Student: This site on a CENP-V/GFA domain-containing protein mixes greasy side chains with charged groups and exposed backbone. How can a nanobody cover it while paying for the water it strips from polar atoms?

The target: MLGQCLCGAVQFELLTRPKLYQCHCSLCRKQGGSVSNTATIVAAERFRWIQGLESIGSWVKATGFRSDFCRTCGCPVPNPLRDTPYVWVPSGLLDGDEPLGVCRA

The starting nanobody: QVQLQESGGGLVQAGGSLRLSCAASGTIDSILATGWYRQAPGKERELVAGIFFFGITFYADSVKSRFTISRDNAKNTVYLQMNSLKPEDTAVYYCAAMRRGGNSFDYWGQGTQVTVSS

A model of the two together, with the target as the first chain:
């Protein structure tokens, strides 16, 4: 499953079909500019960058919250979860026509 | 916003077992993952184990197969079952939480001492 930012500079691939979750906390809402942020967590071994690592900007809040984004178009992009073998992926960047399942809280 | 309370630390002989508990309170619906870190004197704090709210678990290689992380949702409590303990496991163990929307563990308990005697 391919994914990319709005301008296409940052591209990646998921080697598995993701399950999504939603977050309504204020950080997620502000990061995405919406009433929720729908994302997935995938094992690093099933995530692959295709291009555009050099185009990624990063902002880290003093508490450790990290927001990576495409410097050209501003889209939030995937980032590793520190100290885990997992990558956070914003679901809005995923290509494809088929619906994805959302994990219940 | 999230408060974490550890319990279950203590002194144990090598080969023994302990179970650590981490009770969460506050805005617990905002938690993406709960984990355990440890820090031995003179060493860096290291991740031991973690569990995502949707049940996926992960472990440091050094404790894989000996430690088990689990969660009781009714009690909002995460457990670390530590078996086959070694003197090298001696450390202060910290409960930590990663909020949804975060990418690192930002909430921390006070820590509980685990001492494994030879």
């Amino acid at each position: 499953m391919l994914g990319q930012c709005l301008c296409g500079a940052v591209q990646f691939e998921l080697l598995t079909r993701p399950k999504l979750y939603q977050c309504h906390c204020s950080l997620c809402r502000k990061q995405g500019g919406s009433v929720s942020n729908t994302a997935t967590i995938v094992a690093a071994e099933r995530f692959r960058w295709i291009q555009g690592l050099e185009s990624i900007g990063s902002w880290v809040k003093a508490t450790g919250f990290r927001s990576d984004f495409c410097r050209t178009c501003g889209c939030p992009v995937p980032n590793p979860l520190r100290d885990t073998p997992y990558v956070w992926v914003p679901s809005g960047l995923l290509d494809g026509d088929e619906p994805l399942g959302v994990c219940r809280a | 916003q999230v408060q974490l309370q550890e319990s279950g630390g203590g002194l144990v002989q090598a080969g023994g077992s302990l179970r650590l508990s981490c009770a969460a309170s506050g805005t617990i619906d905002s938690i993406l993952a709960t984990g355990w870190y440890r820090q031995a004197p003179g060493k860096e704090r290291e991740l031991v184990a973690g569990i995502f709210f949707f049940g996926i678990t992960f472990y440091a290689d050094s404790v894989k197969s000996r430690f088990t992380i689990s969660r009781d949702n009714a009690k909002n409590t995460v457990y670390l079952q530590m078996n086959s303990l070694k003197p090298e496991d001696t450390a202060v163990y910290y409960c930590a939480a990663m909020r949804r929307g975060g990418n690192s563990f930002d909430y921390w308990g006070q820590g509980t001492q685990v001492t494994v005697s030879s």

Tutor: We can compare each design with the best one so far, the template. All structures and changes in binding here are predicted, not measured. Mutations always belong to the binder, which is numbered sequentially rather than by an antibody scheme.

Student: If L32I+M98H+G102I is made, would you call the result a stronger or weaker binder?

Tutor: Weaker, by prediction. In the template, binder L32 in CDR1 rests on target Y21, and binder M98 in CDR3 on target L81. Histidine may suit that leucine less well than methionine, but the variant has no reliable pose to confirm it.

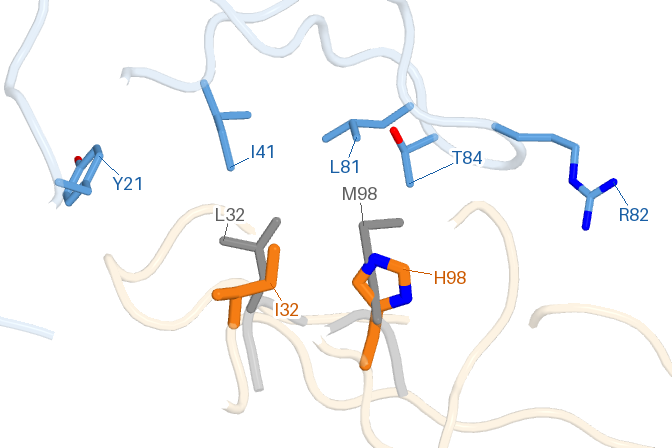
L32I and M98H near target Y21, I41 and L81, with old side chains gray, new ones orange and target residues blue. Dashes in these pictures mark polar contacts in a single prediction; only those that persist from model to model count as bonds in the text.

Student: Would R100W+G102V+S104Y be preferred over the template?

Tutor: No; neither is predicted to bind better. In CDR3, W100 keeps arginine's contact with target C23 and adds target Y21 and C28, while V102 settles against target F65. Binder Y104 stays on target R82 and hydrogen-bonds to the backbone of target T63 and G64. These extra contacts bring no evident benefit, so the template stays.

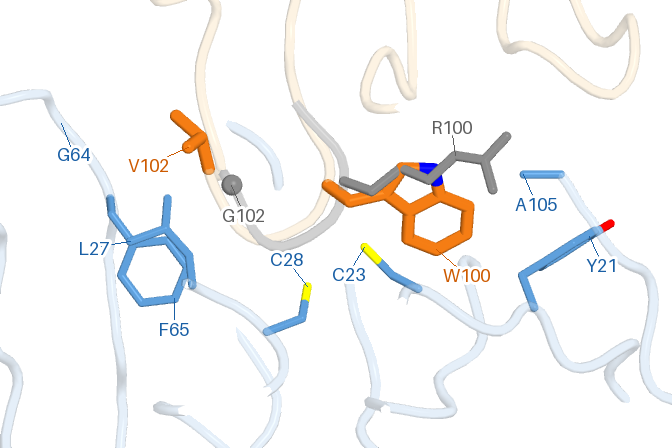
R100W and G102V beside target Y21, C23, C28 and F65.

Student: Would L32D+F58V+R99E be a stronger or a weaker candidate?

Tutor: Weaker, the prediction suggests, and its placement is uncertain. Binder L32 and R99 originally touch target Y21 and L27 respectively, where burying acids is probably costly. Valine also offers less surface than F58, which lies across target T84, P85 and Y86.

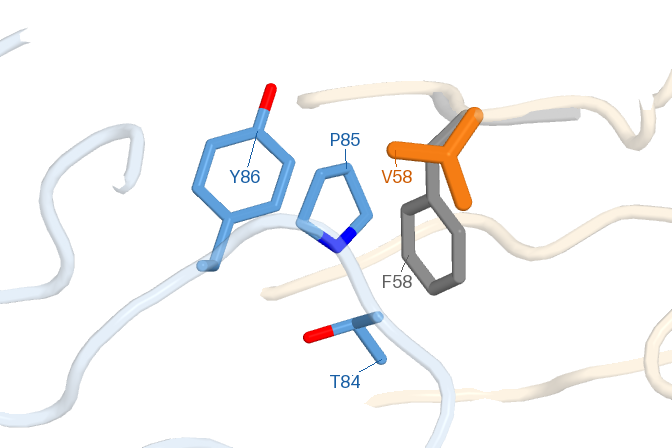
F58V laid onto the template's pose, with target T84, P85 and Y86.

Student: With F53H+F58K+M98N, is the binder stronger or weaker?

Tutor: Far weaker in the prediction, with no dependable pose. Polar side chains replace F53 against target Y21 and A105, F58 against target Y86, and M98 against target L81. Losing so much hydrophobic surface together is a plausible cause.

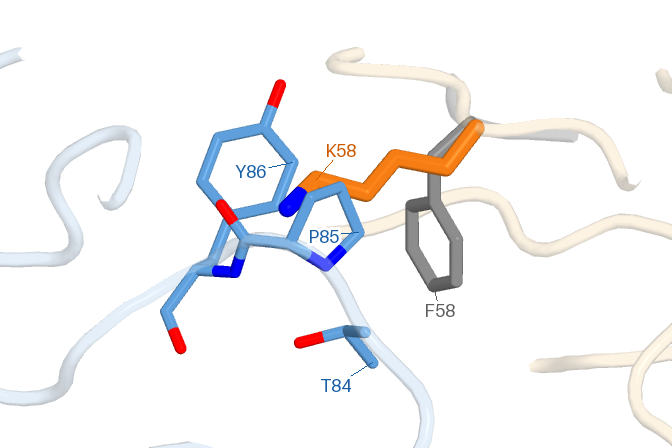
F58K laid onto the template's pose, near target T84, P85 and Y86.

Student: Is F52V+M98F+N103Y preferable to the template?

Tutor: No, the template is expected to bind better. Its F52 in CDR2 sits among target I41, L81 and Y86, a patch valine may underfill. Its N103 hydrogen-bonds to the backbone of target R66 and R82. Where the replacements sit is unresolved.

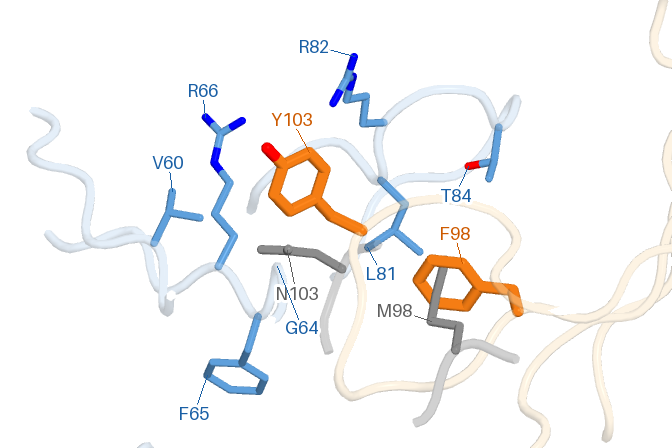
N103Y and M98F near target R66, L81 and R82.

Student: Does F53L+F58Y+R99T make a stronger or weaker candidate?

Tutor: Neither; it seems equivalent in the prediction and is not kept. L53 retains phenylalanine's contacts with target Y21 and A105, but Y58 only grazes target Y86, and T99 gives up target L27. The binder shifts, bringing its F54 onto target K19 and L20 while its F52 leaves target I41 and L81. Gains and losses may cancel.

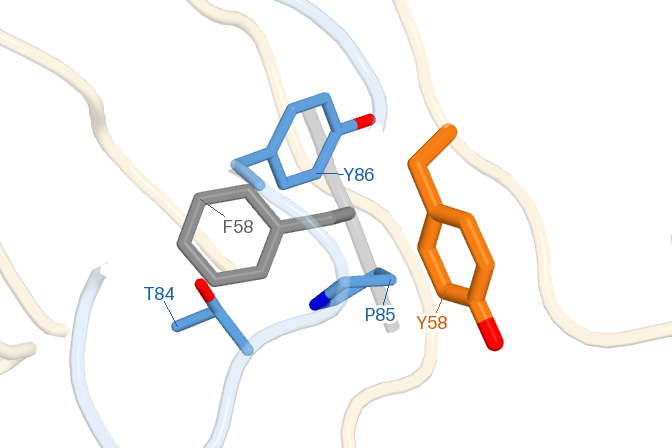
F58Y beside target T84, P85 and Y86.

Student: If we make F58L+R100Y+D106S, is binding stronger or weaker?

Tutor: Predicted to be weaker. In the template, F58 covers target T84 through Y86, R100 meets target C23, and D106 brushes the target loop around T63. Without a trustworthy pose for the variant, the cause stays open.

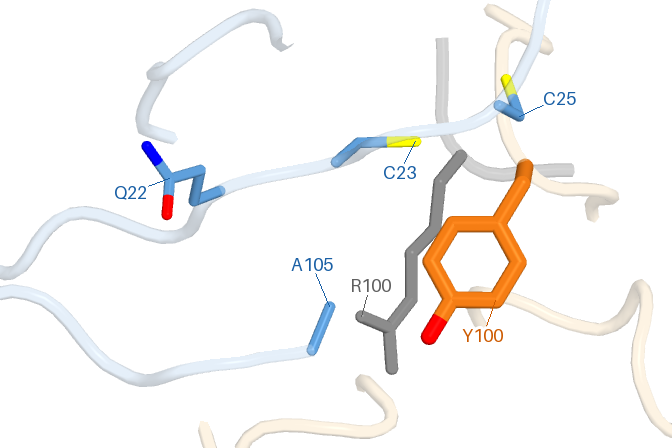
R100Y near target Q22, C23, C25 and A105.

Student: Would F54L+F58W+G101S engage the target better than the template?

Tutor: No, the prediction favors the template. There, F54 leans on target I41, F58 lies by target Y86, and G101 skims target C28, Q31 and F65. Both phenylalanine replacements remain hydrophobic, so shape or lost glycine flexibility may matter, though the variant cannot be placed reliably.

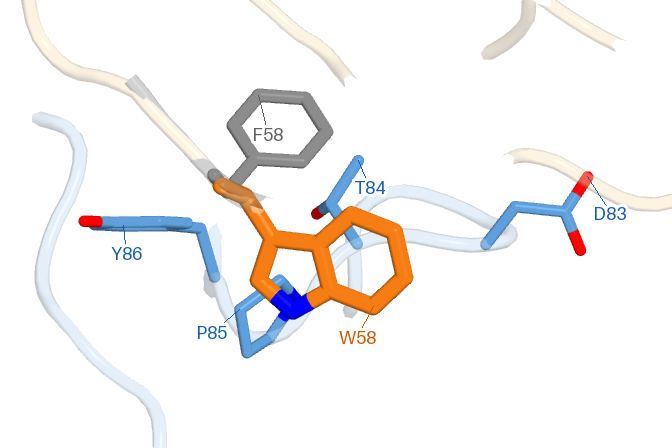
F58W laid onto the template's pose, with target D83, T84, P85 and Y86.

Student: Is I56L+T57R+G101T a stronger or weaker candidate?

Tutor: Weaker, as modelled, with no settled pose. Binder I56 originally rests on target Y86, which binder T57 hardly reaches. Arginine adds bulk and charge there, and threonine may restrict CDR3 at G101, but these effects cannot be separated.

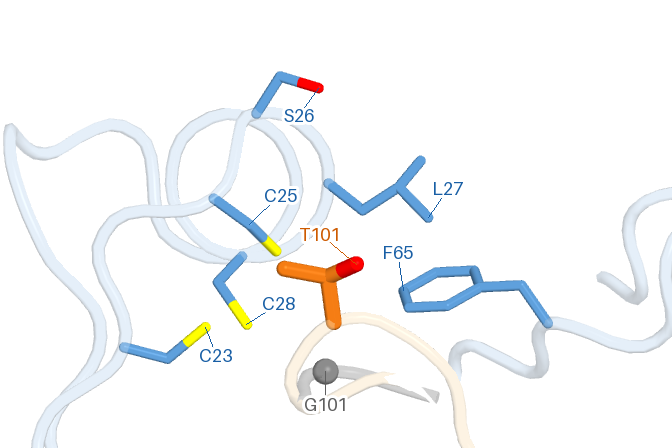
G101T laid onto the template's pose, near target C25, L27, C28 and F65.

Student: Would you call F54G+G101Y+G102D stronger or weaker?

Tutor: Weaker, by prediction. F54G removes the ring touching target I41, while the CDR3 glycines near target F65 acquire bulk and charge. The loop may no longer fit, although the new contacts are uncertain. The starting design remains the template.

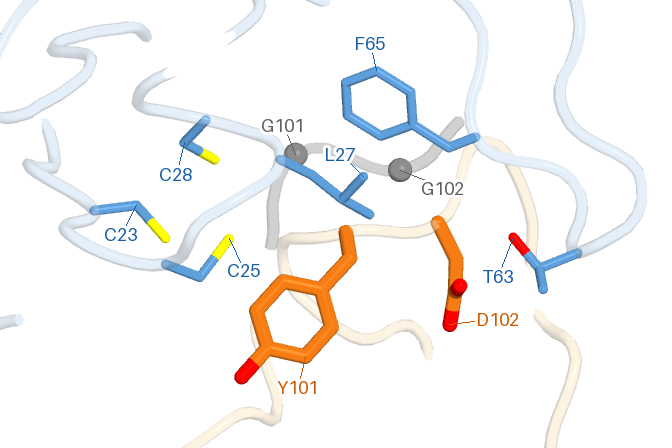
G101Y and G102D near target C28, T63 and F65.

Student: Would F53I+F54N+I56L be preferred over the template?

Tutor: Yes, it is predicted to bind better and becomes the template. Where F54 simply leans on target I41, N54 hydrogen-bonds to target T40 and the backbone of target K19 and I41. An amide both donates and accepts hydrogen bonds, which probably suits that exposed backbone. I53 keeps target Y21 and A105, and L56 reaches target I41 and V42 as well as Y86.

The pose shifts too: binder R100 gains target Q31, F65 and W88, while binder Y37 loses its bond to target D83. No single mutation can take the credit.

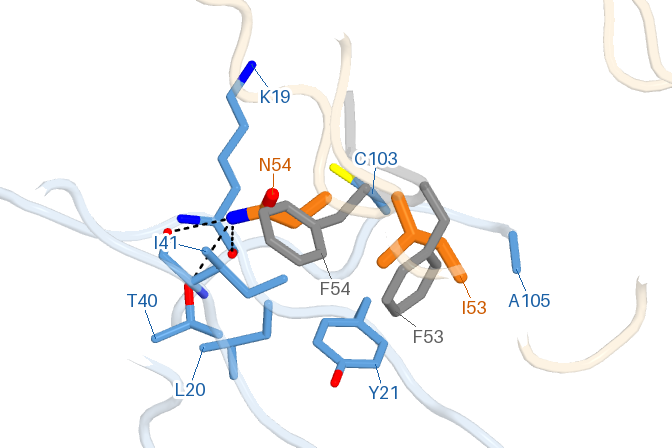
F54N and F53I, with the old binder laid onto the new pose, near target K19, Y21, T40 and I41.

Student: Would N54W+R100Y+S104H be a stronger or weaker candidate?

Tutor: Far weaker, the prediction suggests, and without a credible pose. Tryptophan is unlikely to reproduce the hydrogen bonds of binder N54. The other mutations replace R100, bonded to target Q31, and S104, bonded to target R82, so several polar anchors may go together.

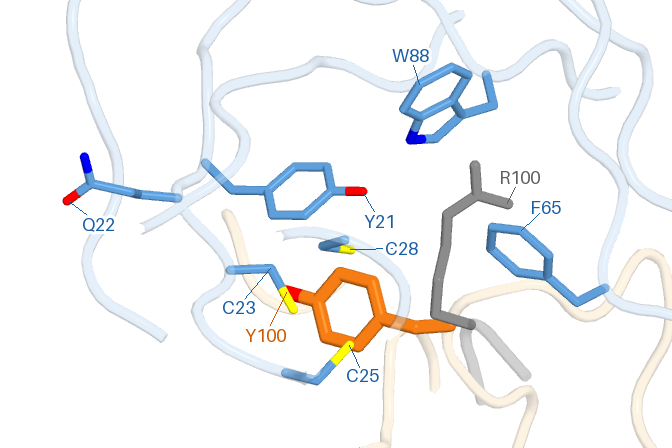
R100Y laid onto the template's pose, among target C28, F65 and W88.

Student: If S30Y+F52W+G102Y is made, is the result stronger or weaker?

Tutor: Stronger, by prediction, and all three carry forward. Y30 in CDR1 keeps serine's contact with target C25, adds target L27 and hydrogen-bonds to target S26. W52 meets the same target I41, L81 and Y86, perhaps filling the patch more completely, and Y102 adds packing against target T63. This apparently outweighs losing binder D106's salt bridge and binder N103's backbone bond, both with target R82.

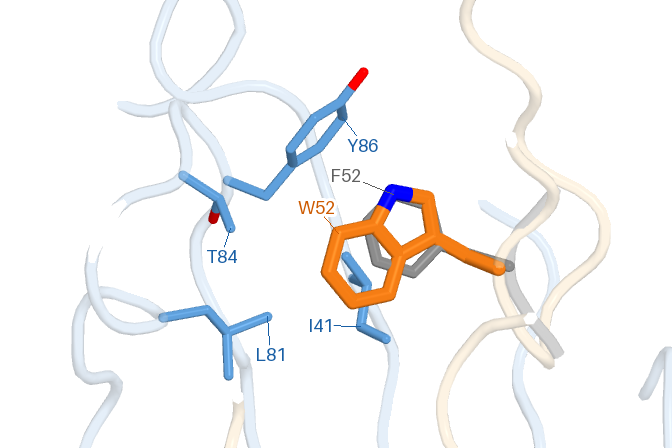
F52W among target I41, L81, T84 and Y86.

Student: Is L32F+N103Q preferable to this template?

Tutor: Yes, it is expected to bind better and takes over as template. F32 keeps leucine's contacts with target Y21 and I41 and extends to target L81. Q103, like asparagine, touches target L81, but adds target G64 and R82, and its backbone hydrogen-bonds to target T63 and R82. Broader hydrophobic cover and a better-seated CDR3 may both help, even though the bonds to target S26 and Q31 from binder Y30 and R100 go.

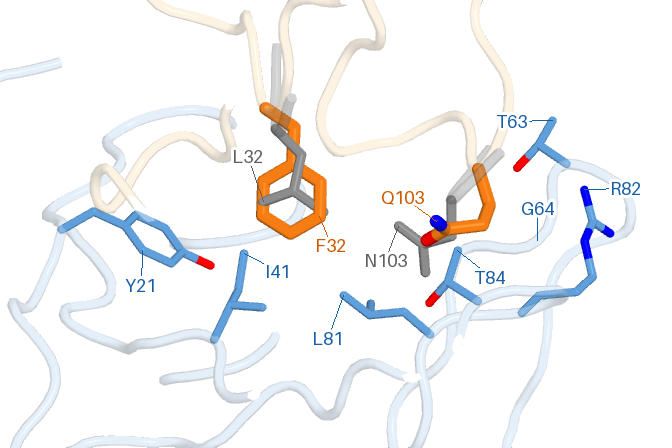
N103Q and L32F with target Y21, I41, T63, L81 and R82.

Student: Does I53F+R100W make a stronger or weaker candidate?

Tutor: Far weaker, as modelled. F53 holds target Y21 but loses target A105, while W100 leaves target C25, C28 and F65 for target Y21, C23 and A105. The binder shifts, pulling its F32 off target L81 and its N54 off the backbone of target K19. Both rings appear in an earlier design that ties with the start, so the trouble may be crowding in this particular arrangement.

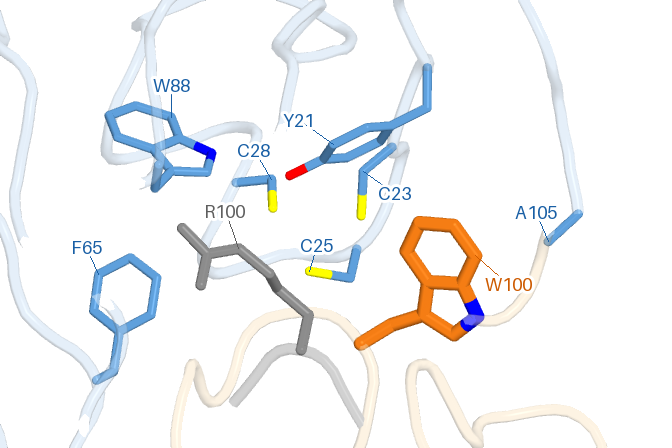
R100W near target Y21, C23, C28, F65 and A105.

Student: With W52F+F105P, would you expect stronger or weaker binding?

Tutor: Weaker, by prediction. F52 still touches target I41, L81 and Y86, and binder position 105 has no lasting contact either way. Binder Y102 loses target T63, while binder Q103 gains a bond to target R82. The smaller ring or proline's constraint on CDR3 could be responsible.

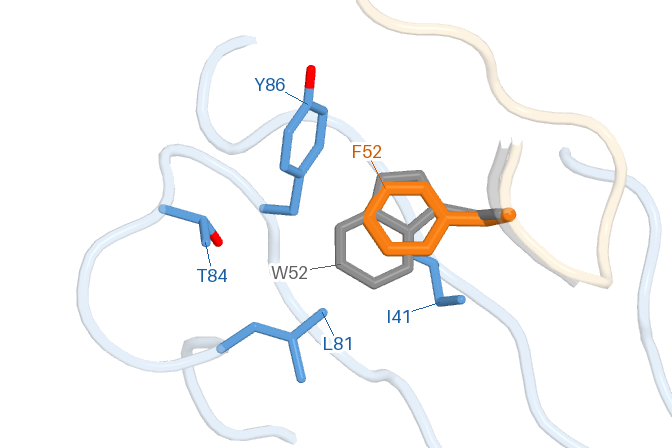
W52F among target I41, L81 and Y86.

Student: Would W52F+F58M+F105P be preferred over the template?

Tutor: No, the template is predicted to bind better. F52 keeps tryptophan's partners, M58 stays on target Y86, and P105 makes no stable contact. Binder I53 loses target A105, and binder Q103 trades a bond with the backbone of target T63 for one with target G64. These small rearrangements do not clearly explain the result.

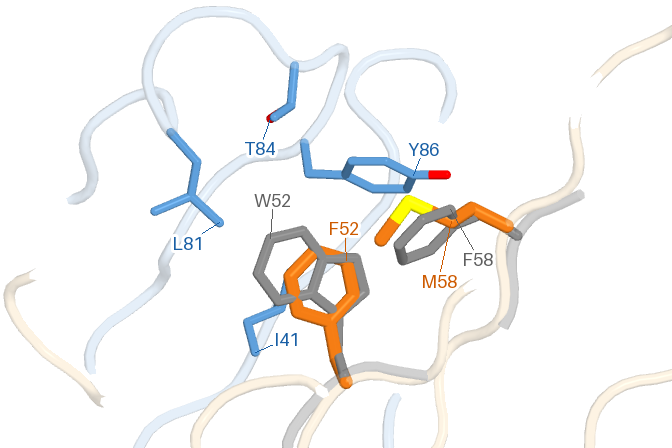
W52F and F58M beside target I41, L81, T84 and Y86.

Student: Is G55K+F58Y a stronger or weaker candidate?

Tutor: Weaker, the prediction suggests. K55 rests against target C103, which glycine scarcely reaches, but Y58 largely loses phenylalanine's contact with target Y86, as in the earlier F58Y design. That loss, or giving up a flexible glycine in CDR2, may outweigh the gain.

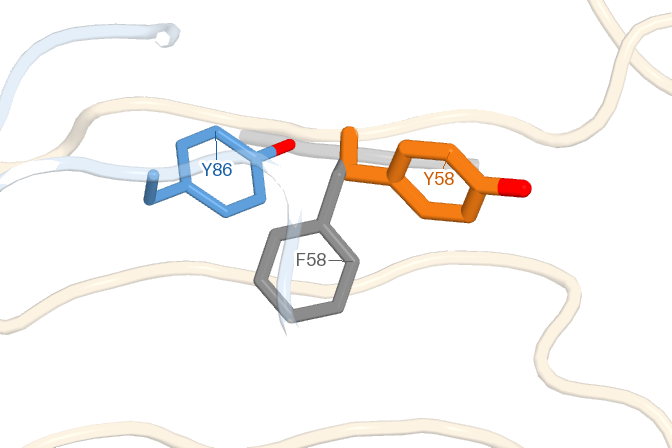
F58Y beside target Y86.

Student: If Y30S+W52F+F58M is made, is the binder stronger or weaker?

Tutor: Predicted to be weaker. S30 lacks tyrosine's hold on target C25, and binder R100 also leaves that cysteine while gaining target W88. F52 and M58 keep their partners. Reduced aromatic surface is a plausible cause.

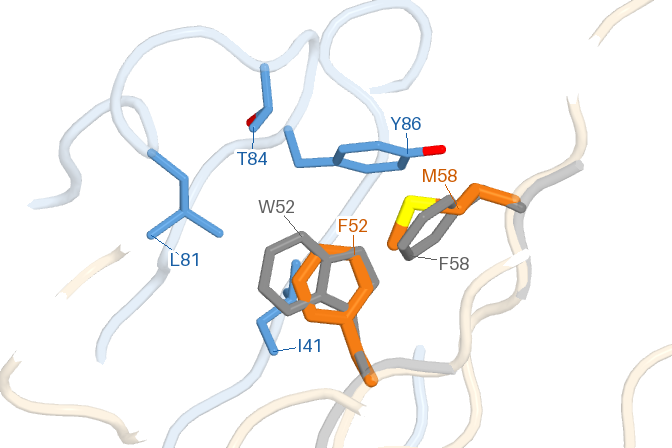
W52F and F58M near target I41, L81 and Y86.

Student: Which design is best overall?

Tutor: The one carrying S30Y+L32F+F52W+F53I+F54N+I56L+G102Y+N103Q. It is predicted to bind far better than the start, with a confidently modelled interface.

Its sequence: QVQLQESGGGLVQAGGSLRLSCAASGTIDYIFATGWYRQAPGKERELVAGIWINGLTFYADSVKSRFTISRDNAKNTVYLQMNSLKPEDTAVYYCAAMRRGYQSFDYWGQGTQVTVSS

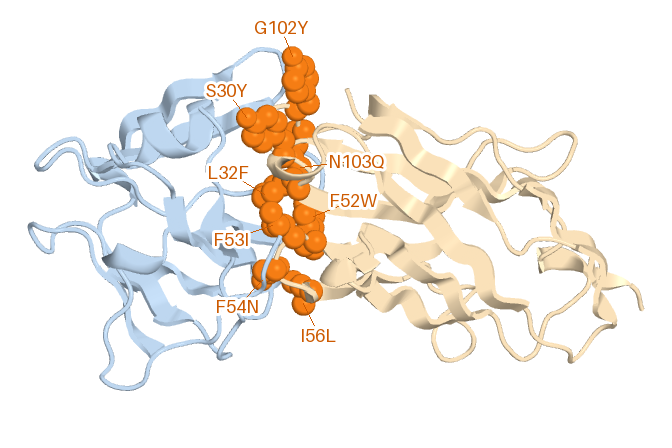
The whole final complex, with the target pale blue, the binder pale orange and side chains that differ from the start as orange spheres.

Student: So what does this target want from a binder?

Tutor: The predictions favor broad hydrophobic cover of target Y21, I41, L81 and Y86, supplied by the binder's aromatic F32, W52 and F58 and aliphatic I53 and L56. Beside that patch, they favor a small amide at binder position 54, bonding to target T40 and nearby backbone. Around it, binder Y30 and R100 cover target C25, while binder Y102 and Q103 seat CDR3 against target T63 and R82, partly through backbone bonds.

They disfavor designs that put polar or charged residues at binder positions 32 and 58, shrink position 52, or replace G101. Aromatics at binder position 100 appear at best in a tie. Because the mutations come in groups, each preference is an inference from combinations, and added contacts alone do not guarantee better predicted binding.